This site on a CoA-binding domain-containing protein from Symbiobacterium poses a mixed chemical problem. Arginines, lysines and acidic side chains lie among prolines, valines and exposed loop backbone, so a binder has to cover nonpolar surface without leaving the neighboring polar groups stripped of partners.

The target sequence is: MAVNDPKTVAWVLDGPKVLAVVGLSDNPERPSYRVSAEMQRRGYRIVPVNPKGGEILGEKVYSSLREIPFPVDVVQVFRAPQYALDVVREIGEMVARPRVLWMQEGVVNDEAVAEAEALGLLTVQDRCLYKEALKAKG

The starting design, a 70-residue minibinder, is: GLTEEDWEALYEKFRAISRAYVRLNIRLAAEGRYSAEELQDIWEELESIAFRQWERDVERLEAEKRRAAQ

Computed backbone of the complex, before any changes:
């Protein structure tokens, strides 16, 4: 499978999806929050994942991917690159795997990509979904 | 609006900046003096700065194109 295949990016952008966002911050100044808020405005369902729990953007926060009790379409990673492999391994433990792993701009980890491909995931690396959405709209 | 070339130039610039922040974060992690939470927070702060600069660059380029069209 090709990393950053335009068809994969197009699929994520084509209508609302369920986005599990690993590393979603409750700080409105952070990219994880700003990107998630914009996609929520566009009709995407945001499923926040971080160890602190609580509520972000009006959505229940899950402590891990394993705790999400319903299928998700995309797992987005807003973690420093050295932690991306841990996220991929968590995906391998989910009952229902997502179709796409989306590693945010600045998240580059070749080992994580290789393991994600071995799990059969389509992978987007080092891209920002918000920026891709703006570019697609003109 | 911005052309595909403009978007690609912005992307390459901010990819380079993000890569520098990654290298810094890796060096800080190697010192063993920061928790995973602290390293994540430092990472996000640096990425927030880059994200806001990207927004400003987009606004600047759009303004330049409007002036060139007058």
């Amino acid at each position: 499978m090709a990393v950053n295949d335009p068809k994969t990016v197009a699929w994520v952008l084509d209508g609302p999806k369920v986005l599990a966002v690993v590393g979603l911050s409750d700080n409105p100044e952070r990219p994880s929050y700003r990107v998630s808020a914009e996609m929520q405005r566009r009709g995407y369902r945001i499923v926040p994942v971080n160890p602190k729990g609580g509520e972000i953007l009006g959505e229940k926060v899950y402590s891990s991917l394993r705790e999400i009790p319903f299928p998700v379409d995309v797992v987005q990673v807003f973690r420093a690159p050295q932690y991306a492999l841990d996220v991929v391994r968590e995906i391998g433990e989910m009952v229902a795997r997502p179709r796409v792993l989306w590693m945010q701009e600045g998240v580059v980890n070749d080992e994580a990509v290789a393991e994600a491909e071995a799990l059969g995931l389509l992978t987007v690396q080092d891209r920002c979904l918000y920026k891709e959405a703006l570019k697609a709209k003109g | 609006g911005l052309t595909e070339e403009d978007w690609e130039a912005l992307y390459e610039k901010f990819r380079a900046i993000s890569r520098a922040y990654v290298r810094l974060n890796i060096r800080l992690a190697a010192e063993g003096r920061y928790s995973a939470e602290e390293l994540q927070d430092i990472w996000e702060e640096l990425e927030s700065i880059a994200f806001r600069q990207w927004e400003r660059d987009v606004e600047r380029l759009e303004a330049e194109k409007r002036r060139a069209a007058q």

Every structure and outcome here is computed, with no assay behind it. Each variant is made from the best design so far, the incumbent, and compared with it.

## Variant 1: E to Y at position 44

Binder E44, in helix 2, lies against target R30 and forms a salt bridge with it. With tyrosine here, the binder is predicted to bind less strongly, so the starting design remains the incumbent. Y44 still contacts R30 and hydrogen bonds to the backbone of target G23 and F78, while binder E47 meets target P31. These additions apparently cannot repay the lost charge pair.

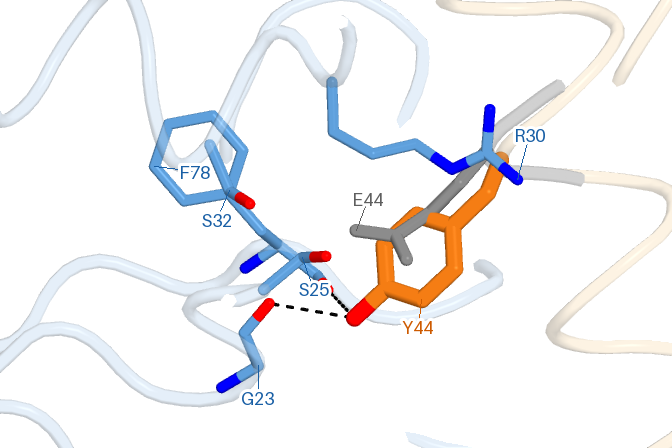
E to Y at position 44, with the old side chain in gray, the new one in orange and target G23, S25, R30, S32 and F78 in blue. Throughout, dashed lines are the polar contacts of just the one model drawn; a bond that most other predictions lack is treated as absent in the text.

## Variant 2: Q to Y at position 40

Binder Q40, in helix 2, hydrogen bonds to the backbone of target F78 and A80, and to R79, on which it also rests. After mutation to tyrosine, the binder shows a large loss in predicted affinity, and Q40 stays. The complex cannot be modelled reliably, so the new contacts are unknown. A bulky ring probably cannot reproduce the amide's fit to this loop.

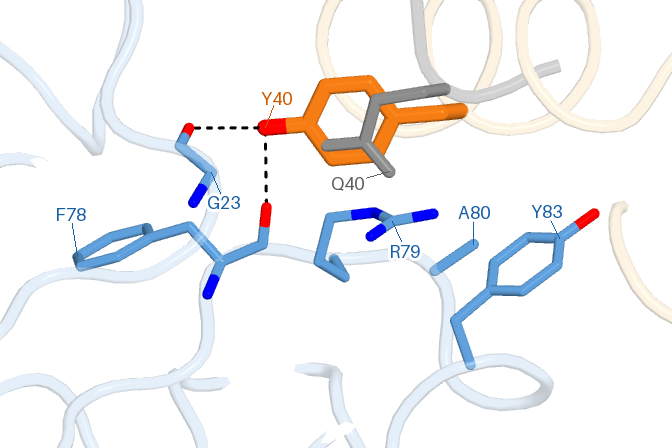
Q to Y at position 40, near target F78, R79, A80 and Y83.

## Variant 3: F to N at position 51

In helix 2, binder F51 nestles among target P31, V35, Y130 and K131. Asparagine renders the modelled binder less sticky and is dropped. N51 only hydrogen bonds to K131. Binder Y11 gains contact with that lysine, but binder E44 loses its salt bridge to target R30. This patch seems to need more nonpolar surface than a small amide offers.

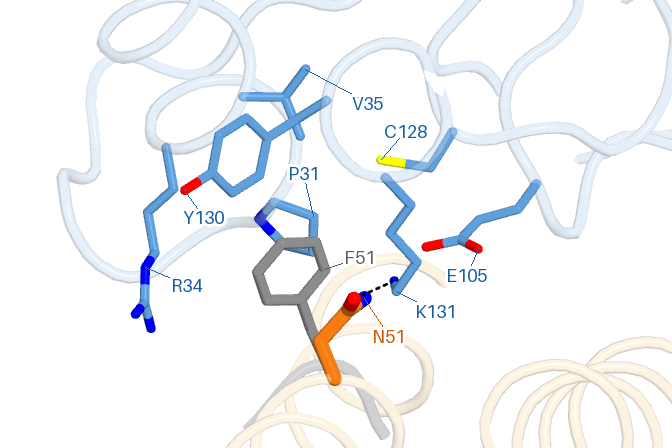
F to N at position 51, near target P31, V35, Y130 and K131.

## Variant 4: W to F at position 7

Binder W7, early in helix 1, leans on target K135. If it becomes phenylalanine, the binder is expected to bind about as strongly, and the incumbent stands. F7 touches target L134 and K135, and binder Y11 reaches target K131. Either aromatic side chain appears adequate here.

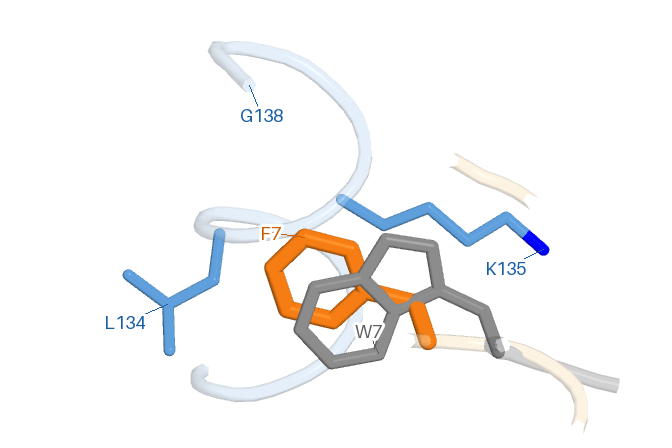
W to F at position 7, beside target L134, K135 and G138.

## Variant 5: A to E at position 36, S to A at position 48

Both positions lie in helix 2, where A36 touches target Y83 and S48 hydrogen bonds to the backbone of target E29. After both mutations, the binder shows a gain in predicted affinity and becomes the incumbent.

E36 keeps the Y83 contact and adds a salt bridge to target R79. A48 trades the hydrogen bond for packing against target R30 and P31. An acid beside arginine and a methyl beside proline are both plausible benefits, but their contributions cannot be separated.

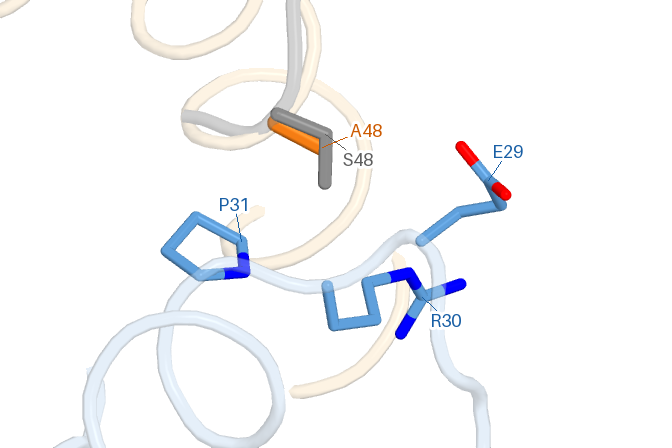
S to A at position 48, beside target E29, R30 and P31.

## Variant 6: F to S at position 14

Binder F14, in helix 1, only grazes target E105 and K131. Serine leaves the modelled binder about as sticky as before and is not adopted. S14 hydrogen bonds to both residues, while binder Y11 bonds to the backbone of target C128 and touches E132. In this setting, the new bonds may only offset the cost of displacing water and removing the ring.

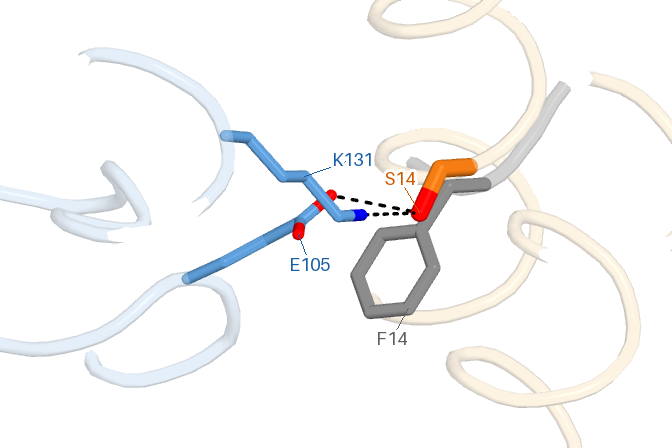
F to S at position 14, with target E105 and K131.

## Variant 7: E to R at position 47

Binder E47, in helix 2, makes marginal contact with target P31, E105 and G106. With its charge reversed, the binder is predicted to bind about as strongly, so E47 stays. R47 lies along E105 and G106, forming a salt bridge with E105 and a hydrogen bond to its backbone. Binder S18 also bonds to target G106 and D126, and binder V22 reaches target V108. The richer contacts do not explain the unchanged result.

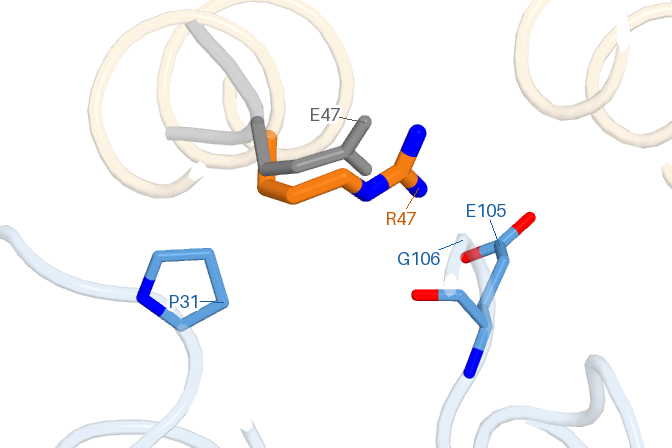
E to R at position 47, near target P31, E105 and G106.

## Variant 8: V to I at position 22, E to D at position 55

Binder V22, in helix 1, sits against target P81 and G106, and binder E55, in helix 2, pairs with target R34. After both mutations, computed affinity is roughly level with the incumbent's, and neither is kept.

I22 adds target V108, and D55 preserves the salt bridge. Binder Y11 and F51 pick up contacts, while binder W54 loses target L134. Both swaps conserve their chemistry, so each may matter little, or their effects may cancel.

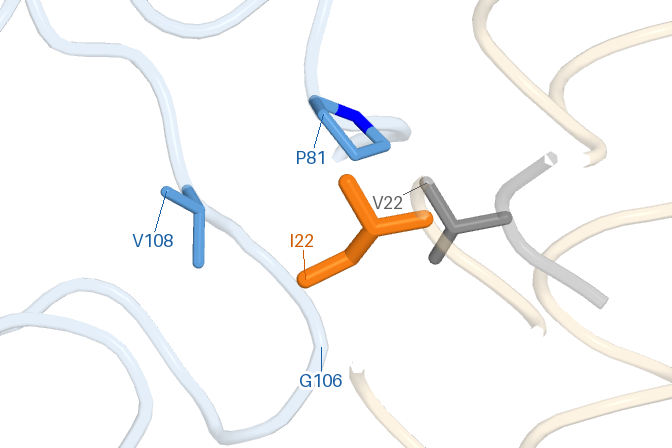
V to I at position 22, beside target P81, G106 and V108.

## Variant 9: F to L at position 14, Q to R at position 40

Binder F14 brushes target E105 and K131, while binder Q40 hydrogen bonds to the target loop from F78 to A80. Together the mutations render the binder far less sticky in prediction, and both are discarded. No dependable bound arrangement emerges. Position 40 is the likelier cause, since tyrosine there is also very costly and arginine would bring positive charge near target R79, but leucine may contribute.

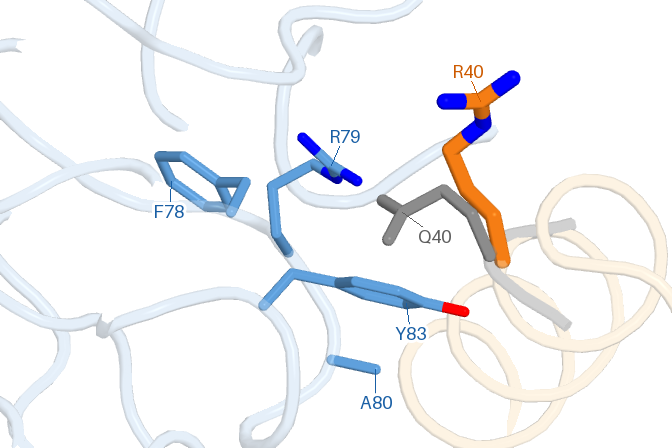
Q to R at position 40, near target F78, R79, A80 and Y83.

## Variant 10: A to G at position 29

Binder A29, late in helix 1, is just within reach of target Q82. If it becomes glycine, the binder is expected to hold the target about as strongly, and the incumbent is unchanged. G29 has no persistent target contact, and the missing methyl group seems to matter little.

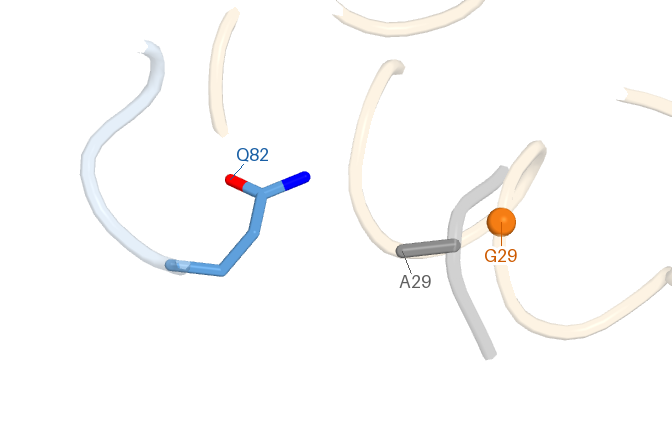
A to G at position 29, near target Q82.

## Variant 11: Y to A at position 11

In the incumbent, Y11 of helix 1 rests against target K131. After mutation to alanine, the binder shows a gain in computed affinity, and A11 is carried forward with E36 and A48. The alanine only skims target E105, so new contacts do not account for the gain. Removing the ring may ease crowding around the target's charged side chains.

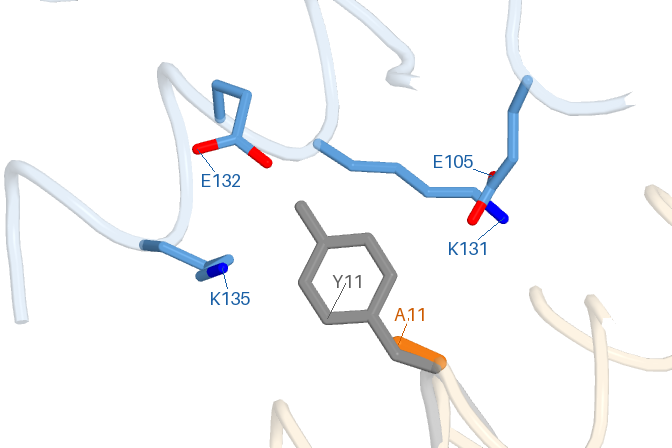
Y to A at position 11, near target E105, K131, E132 and K135.

## Variant 12: W to I at position 43

Binder W43, in helix 2, spreads across target F78, R79, A80, P81 and V107. Isoleucine makes the modelled binder less sticky, so tryptophan stays. I43 retains only a glancing contact with A80, although binder R52 gains a salt bridge to target E29. Being hydrophobic is probably insufficient here without the breadth to span both loops.

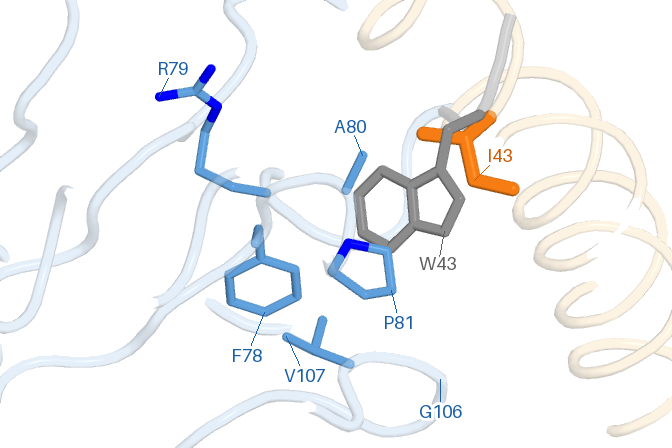
W to I at position 43, near target F78, R79, A80, P81 and V107.

## Variant 13: R to V at position 15, E to S at position 44

Binder R15, in helix 1, forms a salt bridge with target E105 while lying near the like charge of target R127. Binder E44 pairs with target R30. With both replaced, the binder is predicted to bind less strongly, and the incumbent holds.

V15 makes no lasting target contact, while S44 still touches R30 and hydrogen bonds to it. Losing the charge pairs is the likely cost, consistent with tyrosine at 44, though neither mutation can be blamed alone.

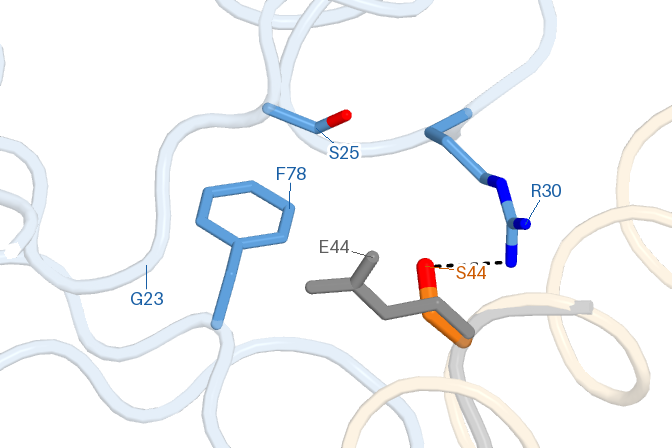
E to S at position 44, near target G23, S25, R30 and F78.

## Variant 14: L to N at position 2

Binder L2, in the loop before helix 1, has no regular contact with the target. After mutation to asparagine, the binder shows a loss in predicted affinity, and leucine is retained. N2 scarcely reaches target G138. Binder E8 comes near the like charge of target E132, binder F14 loses target E105, and binder E8 and R15 gain packing contacts. These scattered shifts offer no clear explanation.

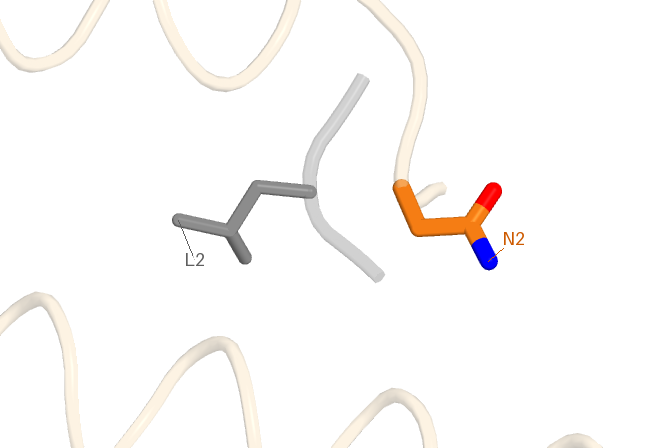
L to N at position 2, with no target residue close enough to be drawn.

## Variant 15: N to I at position 25, L to F at position 39

Binder N25, in helix 1, hydrogen bonds to target Q82, and binder L39, in helix 2, lightly touches target Q82 and Y83. The mutations render the modelled binder less sticky and are set aside. F39 settles against Y83, while I25 merely brushes Q82. The lost hydrogen bond may be responsible, though the larger ring at 39 could also carry a cost.

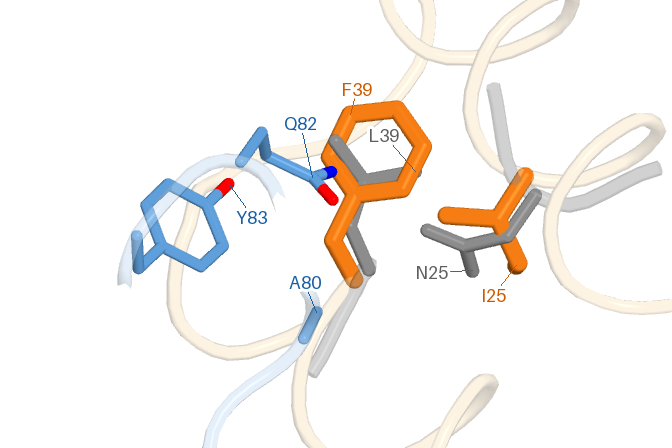
L to F at position 39 and N to I at position 25, near target A80, Q82 and Y83.

## Variant 16: F to S at position 14, alongside A11

In the incumbent, which now carries A11, F14 lies against target E105. If it becomes serine, the binder is predicted to bind more strongly, and this variant becomes the incumbent. S14 again hydrogen bonds to target E105 and K131. Binder E4 meets target K135 and binder R15 meets target D126, although binder E8 nears the like charge of target E132.

The same mutation is about neutral in variant 6, which differs only in having Y11, about one helical turn away. Serine's bonds may be worth more once that bulky neighbor is gone.

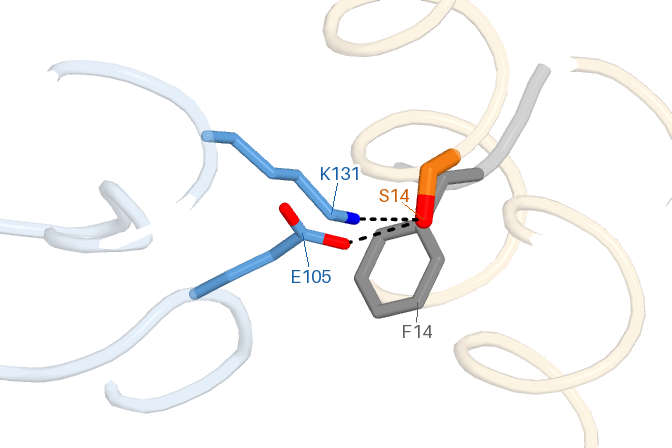
F to S at position 14, beside target E105 and K131.

## What the predictions favor

Variant 16 is the best design overall and is predicted to bind far better than the start. It carries Y to A at position 11, F to S at 14, A to E at 36 and S to A at 48.

Its sequence is: GLTEEDWEALAEKSRAISRAYVRLNIRLAAEGRYSEEELQDIWEELEAIAFRQWERDVERLEAEKRRAAQ

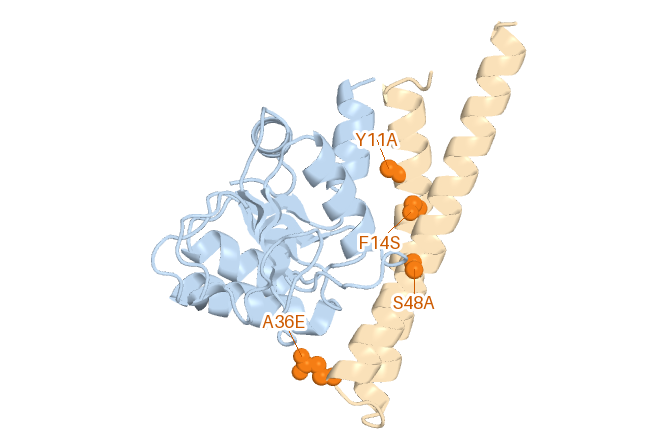
The whole final complex, with the target in pale blue, the binder in pale orange and side chains that differ from the start as orange spheres.

The predictions favor an interface anchored by binder helix 2. Position 40 needs glutamine's amide for the target loop from F78 to A80, position 43 a broad aromatic over target P81 and V107, and position 51 a nonpolar ring against target P31 and V35. Acids suit the target's arginines: binder 41 and 44 face R30, 36 faces R79, and 55 faces R34. Glutamate at 36 and alanine at 48 are supported as a pair.

On helix 1, the predictions favor small residues near target E105 and K131, with alanine at 11 and, alongside it, a hydrogen-bonding serine at 14. Binder R15 and N25 are best retained, though the evidence comes from paired mutations, and L2 is preferred to asparagine for unclear reasons. Positions 7, 29 and 47 tolerate the changes tried, as do 22 and 55 together.

The changes to avoid are bulky replacements at 40, loss of the rings at 43 and 51, and removal of the charge at 44, even when new contacts appear in exchange.